Substitutions in an antibody Fv modelled against a bacterial RelE/ParE family toxin

The binder covers a largely helical surface of the target, together with a strand and loop at its N-terminus. The target is a bacterial type II toxin-antitoxin system toxin of the RelE/ParE family, or possibly one domain of it. None of these binders has been made or assayed, so every structure and binding effect is a prediction.

Target sequence: MDFEIEKKELIELYTTGKSKRLPPGIAYKFVDRIERIKASKTIDDLRNPPSMNFEKMQGHDNTFSIRLNQQYRLIFIVEFADKEMKTGKVYVKEIWDHGKKY

Starting Fv: VH: QVQLVESGGGLVKPGGSLRLSCAASGFTITDYLLNWVRQAPGKGLEWVGRILSKELDYTTDHAAPVKGRFAISRDDSENTLYLQMNSLKTEDTAVYYCTTDIYGIRFTSNNDPNVWGQGTMVTVSS VL: DIQMTQSPSSLSASVGDRVTITCRAGQSIGITLNWYQQKPGKAPKLLIYAASYLYSGVPSRFSGSGSGTDFTLTISSLQREDFATYYCQQWYGTSSFGGGTKVEIK

A model of the two together, with the target as the first chain:
């Protein structure tokens, strides 16, 4: 699926592996998840492996999350192109700390 | 048709300088991360360095053997990548390629070009 | 810079053979590894990106696997046009190539 990374800090993490605020080990997990999004044909491809814990975020339009590790999740929005809500463009929004209530 | 073409190679003495150019056509380099890769005659590929896009402030990185001697720049309005090589050594003798990364800030799935030039030969010899 | 150890450095094979080439990173690199094919006098061509994803226009007999430190390129049934040198590349942060594997006709 086509995608775009919106925050400069996340673009820097994706391209250089560096972040001022995130742990050093998160970079390779972030890249792995971006490459999975890139290679996916539909949103349903992100349900595998189950360990990524793909979820739709309640109370937010077309907003989803997948696990980076035990602590962090990747948050993204999908601009769907079809009525079945299967394909579209992914907008990578942010990473936030797993274990905090939202 | 997308293309990268290197130029500016030649014979230079140790301690000398040379400037390579890499002209793009059929696409714009603006959003691409760009690399220089070299290959000594009969040897393997060696990464020389990378320059990021404007959105990432044109930040550069270099391989350890060339750090401080080589500088990468780009002119997005001229659609051209550059490699300034200073304090050249005999071990810098190689074919120099420019190439795109397929990793950037915006992608269309499965069709982002990975483009390589055909290379320009740099010979550092007495 | 991350050390990439590629093996074998060369191999001889016949058309139709299954060929396996390995690459080991000196530290975990996740999936940030590409595979290239290079023929004499030509620029490299991308085959596999992000360890296992087939680049556009590359024949399906090529496949990649692995993550972390150990990666494999497989050619399921070698063709005449596949006699070339193959390189792995780690690309995240700084970049580095493996030493190459020359695949020769037996």
């Amino acid at each position: 699926m086509d995608f775009e990374i919106e925050k400069k800090e996340l673009i820097e993490l994706y391209t250089t592996g560096k972040s001022k605020r995130l742990p050093p080990g998160i970079a390779y997990k972030f890249v792995d998840r971006i490459e999975r999004i890139k290679a996916s044909k539909t949103i349903d491809d992100l349900r595998n492996p189950p360990s990524m814990n793909f979820e739709k975020m309640q109370g937010h339009d077309n907003t989803f999350s997948i696990r980076l590790n035990q602590q962090y999740r990747l948050i993204f929005i999908v601009e769907f192109a079809d009525k079945e809500m299967k394909t579209g463009k992914v907008y990578v929004k942010e990473i936030w700390d797993h274990g905090k209530k939202y | 048709q997308v293309q990268l073409v290197e130029s500016g190679g030649g014979l230079v003495k140790p301690g000398g300088s040379l400037r390579l150019s890499c002209a793009a056509s059929g696409f714009t380099i603006t959003d691409y991360l760009l690399n220089w890769v070299r290959q000594a005659p009969g040897k393997g590929l060696e990464w020389v360095g990378r320059i990021l896009s404007k959105e990432l402030d044109y930040t550069t990185d270099h391989a350890a053997p060339v750090k401080g001697r080589f500088a990468i720049s780009r002119d997005d309005s001229e659609n051209t990548l550059y490699l300034q090589m200073n304090s050249l050594k005999t071990e810098d003798t190689a074919v120099y390629y420019c190439t795109t990364d397929i990793y950037g800030i915006r992608f269309t799935s499965n069709n982002d070009p990975n483009v390589w030039g055909q290379g320009t030969m740099v010979t550092v010899s007495s | 810079d991350i050390q990439m150890t590629q093996s074998p450095s060369s191999l001889s094979a016949s058309v139709g053979d299954r060929v396996t080439i390995t690459c080991r990173a000196g530290q975990s690199i996740g999936i940030t590894l590409n595979w290239y094919q290079q023929k004499p006098g030509k620029a490299p061509k991308l085959l596999i990106y992000a360890a296992s994803y087939l680049y556009s226009g590359v024949p399906s007999r090529f496949s990649g696997s692995g993550s972390g430190t150990d990666f494999t390129l497989t050619i399921s049934s070698l063709q005449r046009e596949d006699f070339a040198t193959y390189y792995c590349q780690q690309w995240y942060g700084t970049s580095s190539f493996g030493g190459g594997t020359k695949v020769e006709i037996k």

Numbering is sequential along each chain and follows no antibody scheme. Binder residues are marked heavy or light. Each step is compared with the parent, the best design up to that point.

1. Light Gly93→Thr comes out far behind in the prediction. The CDR-L3 glycine only grazes target Thr15 and Thr16, and the variant cannot be placed reliably on the target. Glycine may allow a close approach or a backbone conformation that a branched side chain prevents. The parent is kept.

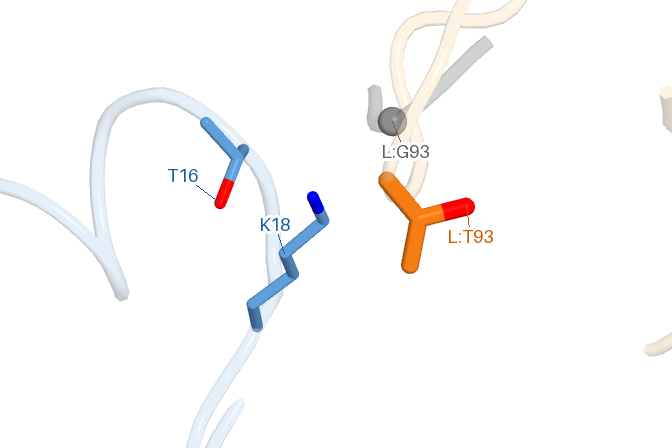
Light Gly93→Thr beside target Thr16 and Lys18, with the old side chain in gray, the new one in orange and target residues in blue. These views use one predicted model apiece and draw its polar contacts as dashes; the description keeps to bonds found in a majority of the models.

2. Heavy Thr108→Ser with light Tyr92→Ser falls far behind in the prediction, and no dependable binding geometry emerges. Heavy Thr108, in CDR-H3, merely brushes target Asp2. Light Tyr92, in CDR-L3, lies against target residues Tyr14 to Gly17, Ala27, Tyr28 and Val31, and hydrogen-bonds to the backbone of Leu13 and Gly17. Removing that ring is the likelier cause, although the pair does not separate the two effects. Neither is retained.

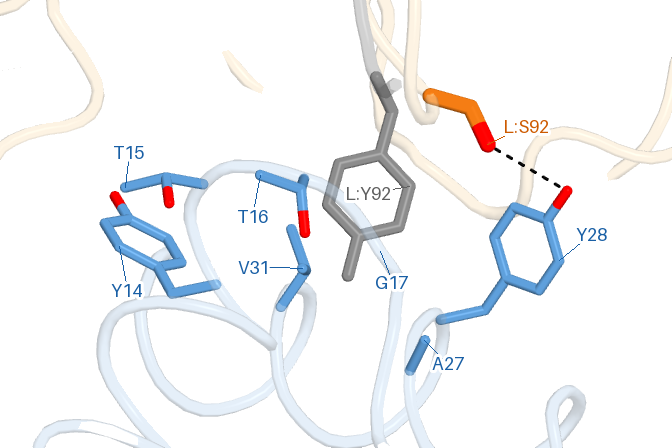
Light Tyr92→Ser among target residues Tyr14 to Gly17, Ala27, Tyr28 and Val31.

3. Heavy Leu56→Trp with light Gly93→Ser is predicted to come out far behind, with the binder's position left uncertain. The CDR-H2 leucine rests on target Ile11, Glu12 and Thr15, where tryptophan could be too bulky. However, light 93 again gains a side chain, which was costly by itself in step 1, so the tryptophan cannot be judged separately. The parent stands.

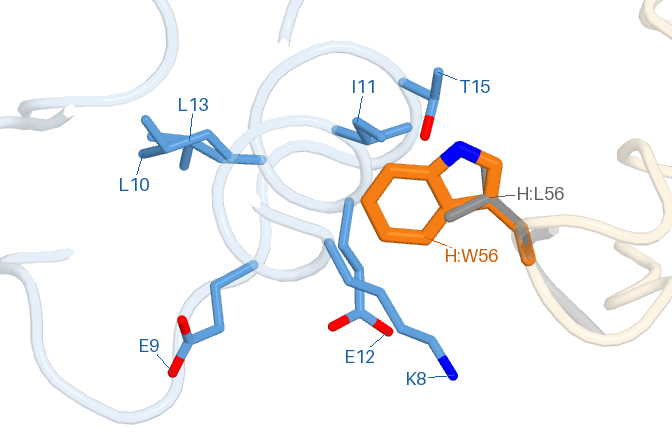
Heavy Leu56→Trp near target residues Lys8 to Leu13 and Thr15, with the variant laid onto the earlier design's pose.

4. Light Tyr92→Asn also ends far behind in the prediction and is discarded. With no trustworthy model of the complex, nothing can be said of the asparagine's contacts. Made alone, this substitution shows that the position matters: a short polar amide probably cannot cover the nonpolar surface of target Ala27, Tyr28 and Val31.

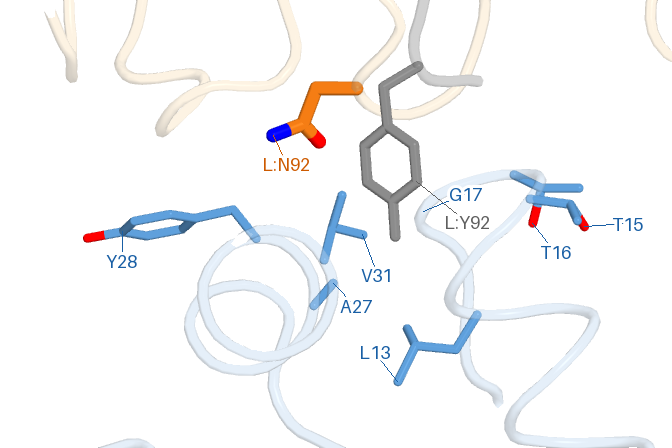
Light Tyr92→Asn with target Leu13, Thr15 to Gly17, Ala27, Tyr28 and Val31.

5. Light Ile29→Thr comes out behind in the prediction. The CDR-L1 isoleucine sits against target Tyr28, which threonine scarcely reaches. Both are β-branched, but threonine is smaller and more polar, and presumably offers the aromatic ring less hydrophobic surface. Isoleucine stays.

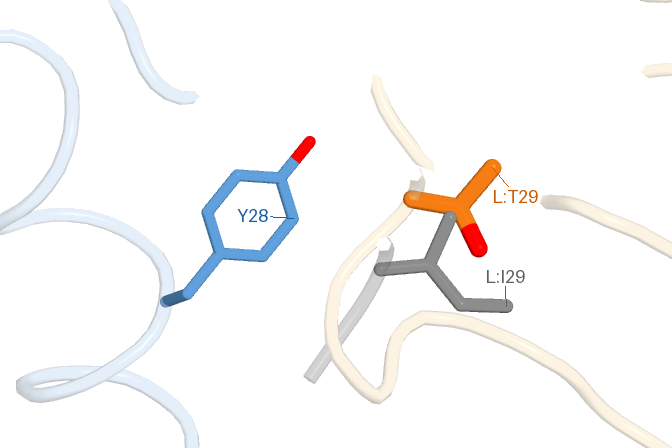
Light Ile29→Thr next to target Tyr28.

6. Heavy Gly104→Arg with heavy Thr108→Asn comes out ahead in the prediction. Both lie in CDR-H3. The glycine makes only marginal contact with target Tyr14, whereas the arginine hydrogen-bonds to it through its own backbone, suggesting that the loop settles differently. Position 108 skims target Asp2 before and after. The new bond is a plausible source of the gain, but neither substitution is tested alone. Both enter the new parent.

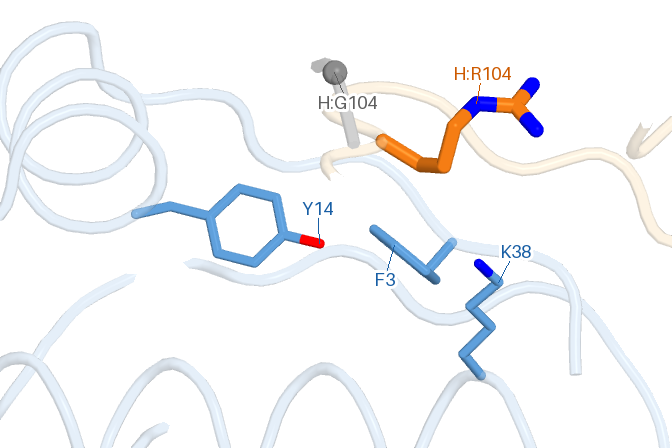
Heavy Gly104→Arg with target Phe3, Tyr14 and Lys38.

7. With heavy Leu52→Asp, the design drops behind in the prediction. The CDR-H2 leucine just reaches target Thr15 and Thr16, while aspartate keeps no consistent contact. Light Tyr92 also loses its contact with target Val31. A carboxylate without a partner may be costly here, or the leucine may help support the neighbouring loops. Leucine is retained.

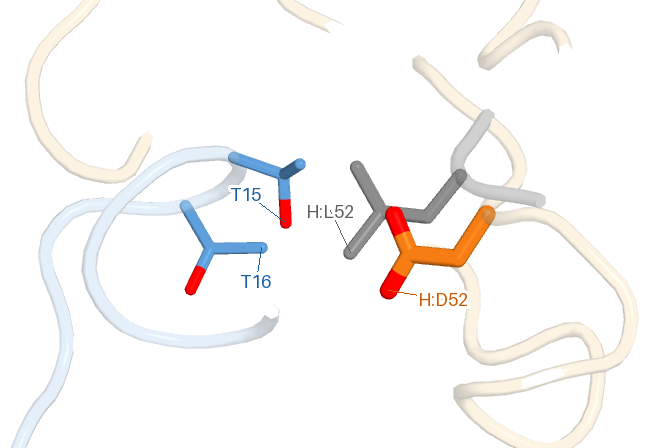
Heavy Leu52→Asp near target Thr15 and Thr16.

8. Heavy Ile105→Val comes out about level with the parent in the prediction. Either CDR-H3 residue pairs its backbone with that of target Ile5 and leans on Ile11. Main-chain hydrogen bonding does not need the extra carbon of isoleucine, which may explain the indifference. The parent is unchanged.

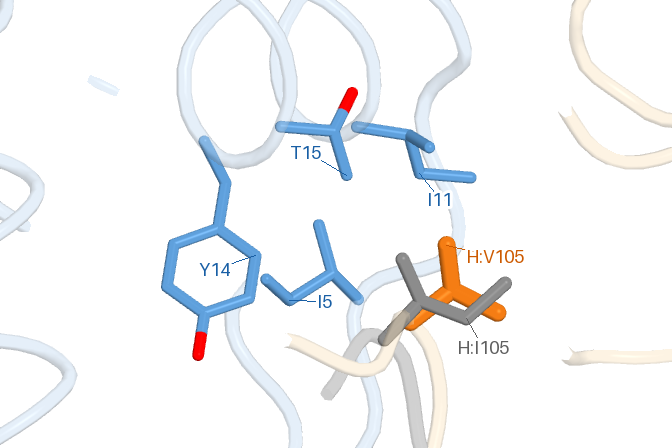
Heavy Ile105→Val with target Ile5, Ile11, Tyr14 and Thr15.

9. Light Tyr92→Thr is behind in the prediction and is not kept. The tyrosine's hydrogen bonds and broad contacts give way to glancing contact with target Thr16 and Tyr28. Like serine and asparagine, threonine appears too small and polar for this site.

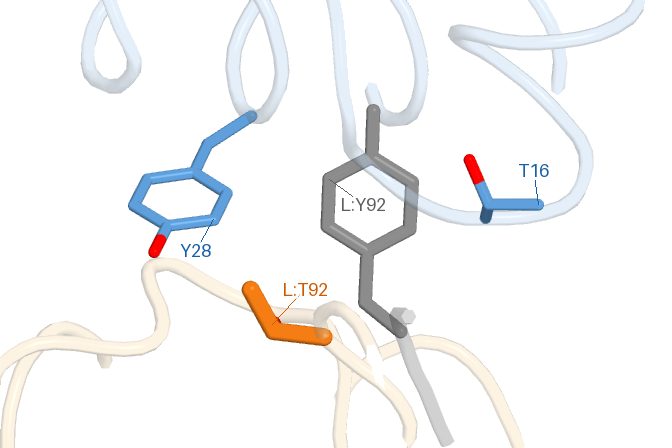
Light Tyr92→Thr near target Thr16 and Tyr28, with the old binder laid onto the new pose.

10. Light Tyr92→Leu moves ahead in the prediction and becomes the parent. Leucine gives up the hydrogen bonds to the backbone of target Leu13 and Gly17 and keeps close contact only with Tyr28, so the contacts do not explain the gain. Set beside the polar replacements, it suggests that a sizeable hydrophobic side chain matters more here than the tyrosine hydroxyl.

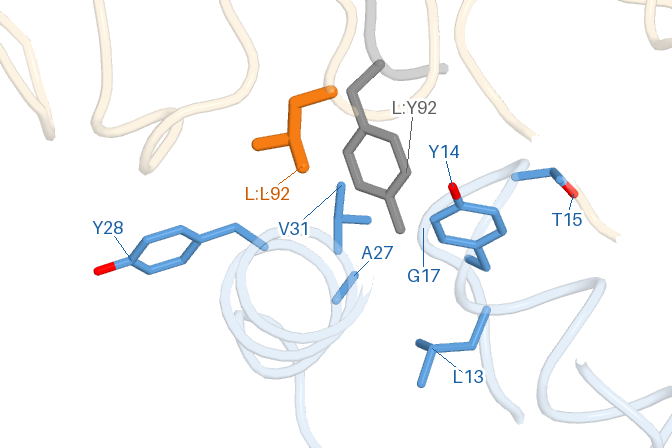
Light Tyr92→Leu with target Leu13, Tyr14, Thr15, Gly17, Ala27, Tyr28 and Val31.

11. Heavy Phe107→Tyr comes out behind in the prediction. Both CDR-H3 rings contact target Met1, Phe3 and Lys38, and the backbone pairing with Phe3 persists, but contact with Asp2 is lost. Elsewhere, heavy Tyr103 gains a hydrogen bond to the backbone of target Thr15, and light Leu92 reaches Thr16. These changes give no clear cause, though the added hydroxyl finds no partner and may be costly to bury. Phenylalanine remains.

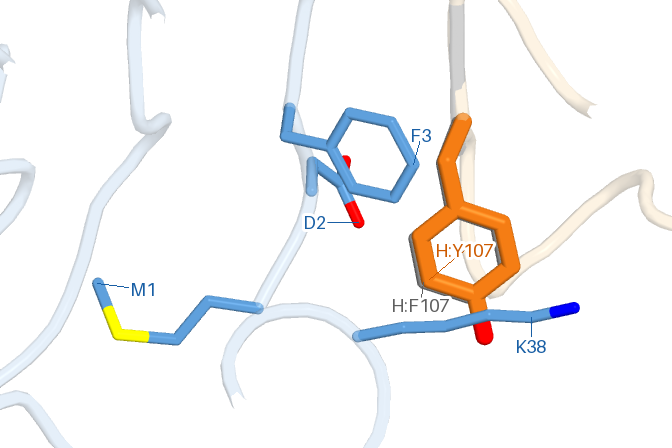
Heavy Phe107→Tyr beside target Met1, Asp2, Phe3 and Lys38.

12. Heavy Arg104→His with heavy Ile105→Tyr finishes roughly even in the prediction. Histidine removes a positive charge from near target Lys38 but only brushes Phe3 and Tyr14. Tyrosine preserves the backbone pairing with target Ile5 and the contact with Ile11, and adds close contact with Ile5. Light Tyr53 gains target Glu35, while heavy Leu56 loses Glu12 and heavy Tyr103 loses Thr15. The effects may cancel, and the parent is kept.

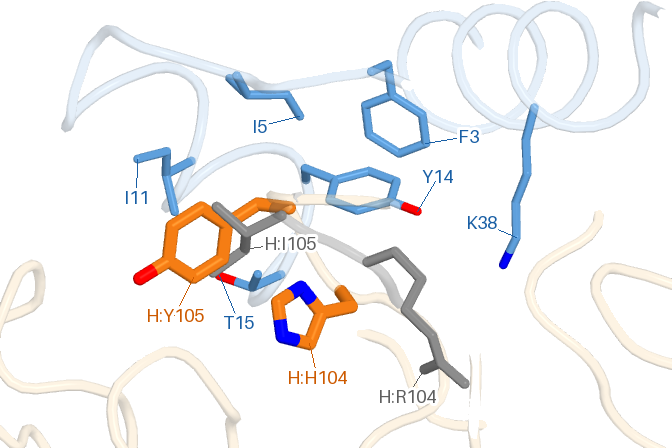
Heavy Arg104→His and Ile105→Tyr with target Phe3, Ile5, Ile11, Tyr14, Thr15 and Lys38.

13. Light Ile31→Ala with light Tyr53→Phe lands behind in the prediction. In CDR-L1, the isoleucine lies against target Asp32, and alanine has no lasting contact. In CDR-L2, phenylalanine extends the tyrosine's contact with target Ala39 to Glu35 and Arg36. Loss of either the isoleucine's bulk or the tyrosine's hydroxyl could be responsible. Neither substitution is carried forward.

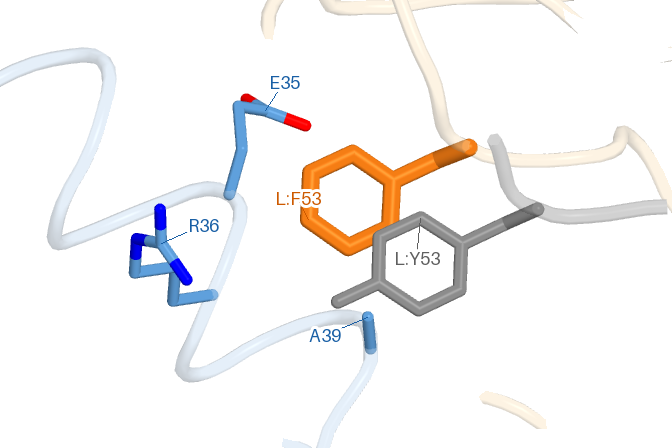
Light Tyr53→Phe near target Glu35, Arg36 and Ala39.

14. Light Leu92→Phe comes out ahead in the prediction. Where leucine meets only target Tyr28, phenylalanine also covers Gly17, Ala27 and Val31. Heavy Tyr103 gains a hydrogen bond to the backbone of target Thr15, and light Ile31 and Tyr53 both reach Glu35. The ring seems to restore much of the original tyrosine's coverage while remaining nonpolar, like leucine. This variant becomes the parent.

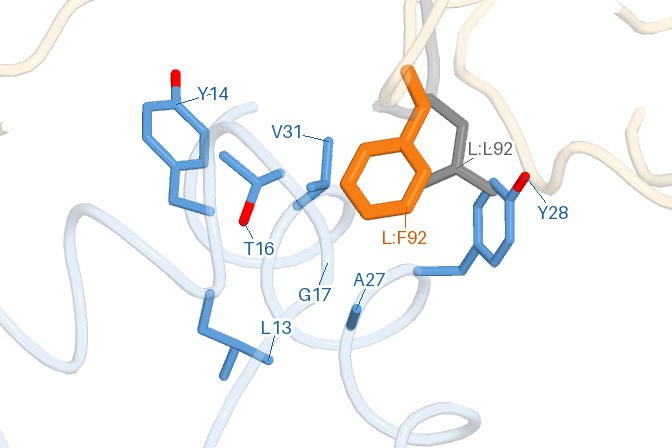
Light Leu92→Phe with target Leu13, Tyr14, Thr16, Gly17, Ala27, Tyr28 and Val31.

15. Light Tyr53→Trp trails far behind in the prediction. Tryptophan adds target Arg36 to the contacts with Glu35 and Ala39. Light Tyr49 gains Glu35, and light Gly93 pairs its backbone with that of target Thr16. However, light Ile31 and Trp91 lose Glu35, and heavy Arg104 loses its hydrogen bond to target Tyr14. The larger ring may shift the binder, though the contacts do not account for so large a drop. Tyrosine is kept.

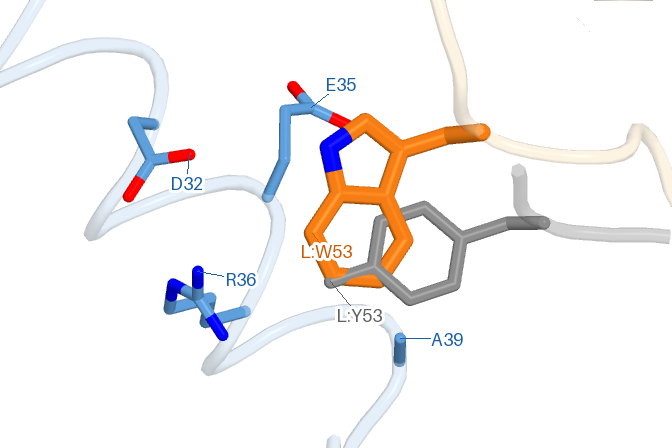
Light Tyr53→Trp beside target Asp32, Glu35, Arg36 and Ala39.

The best design is that of step 14, which differs from the start by heavy Gly104→Arg, heavy Thr108→Asn and light Tyr92→Phe. It comes out far ahead of the starting Fv in the prediction, and its interface is modelled with confidence.

Final Fv: VH: QVQLVESGGGLVKPGGSLRLSCAASGFTITDYLLNWVRQAPGKGLEWVGRILSKELDYTTDHAAPVKGRFAISRDDSENTLYLQMNSLKTEDTAVYYCTTDIYRIRFNSNNDPNVWGQGTMVTVSS VL: DIQMTQSPSSLSASVGDRVTITCRAGQSIGITLNWYQQKPGKAPKLLIYAASYLYSGVPSRFSGSGSGTDFTLTISSLQREDFATYYCQQWFGTSSFGGGTKVEIK

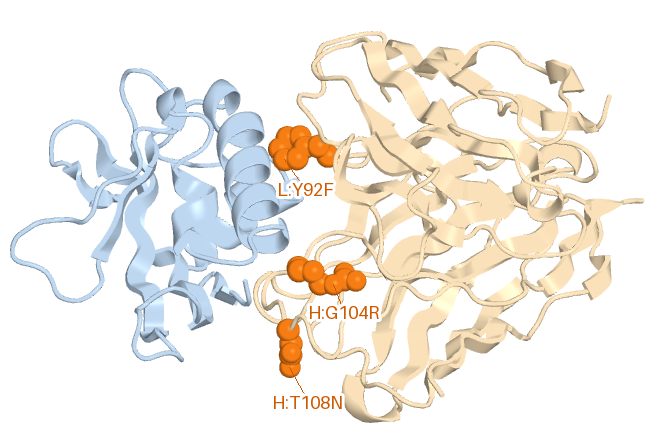
The whole final complex, with the target in pale blue, the binder in pale orange and the side chains that differ from the start as orange spheres.

Against this target, the predictions favor a large nonpolar side chain at light 92, best of all phenylalanine, covering target Gly17, Ala27, Tyr28 and Val31. They also favor glycine at light 93, isoleucine at light 29, leucine at heavy 52, and light Ile31 and Tyr53 along the helix bearing target Asp32, Glu35 and Ala39.

CDR-H3 holds the target's N-terminal strand through the backbones of heavy 105 and 107. The first tolerates valine as well as isoleucine, the second prefers phenylalanine to tyrosine, and heavy Arg104 and Asn108 are favored as a pair. Modelled salt bridges join heavy Asp57, Arg106 and Asp112 to target Lys8, Glu4 and Lys38, respectively, although no step probes them.

The predictions argue against small polar residues at light 92 or 29, a side chain at light 93, aspartate at heavy 52 and tryptophan at light 53. Additional contacts alone are no guarantee of better predicted binding.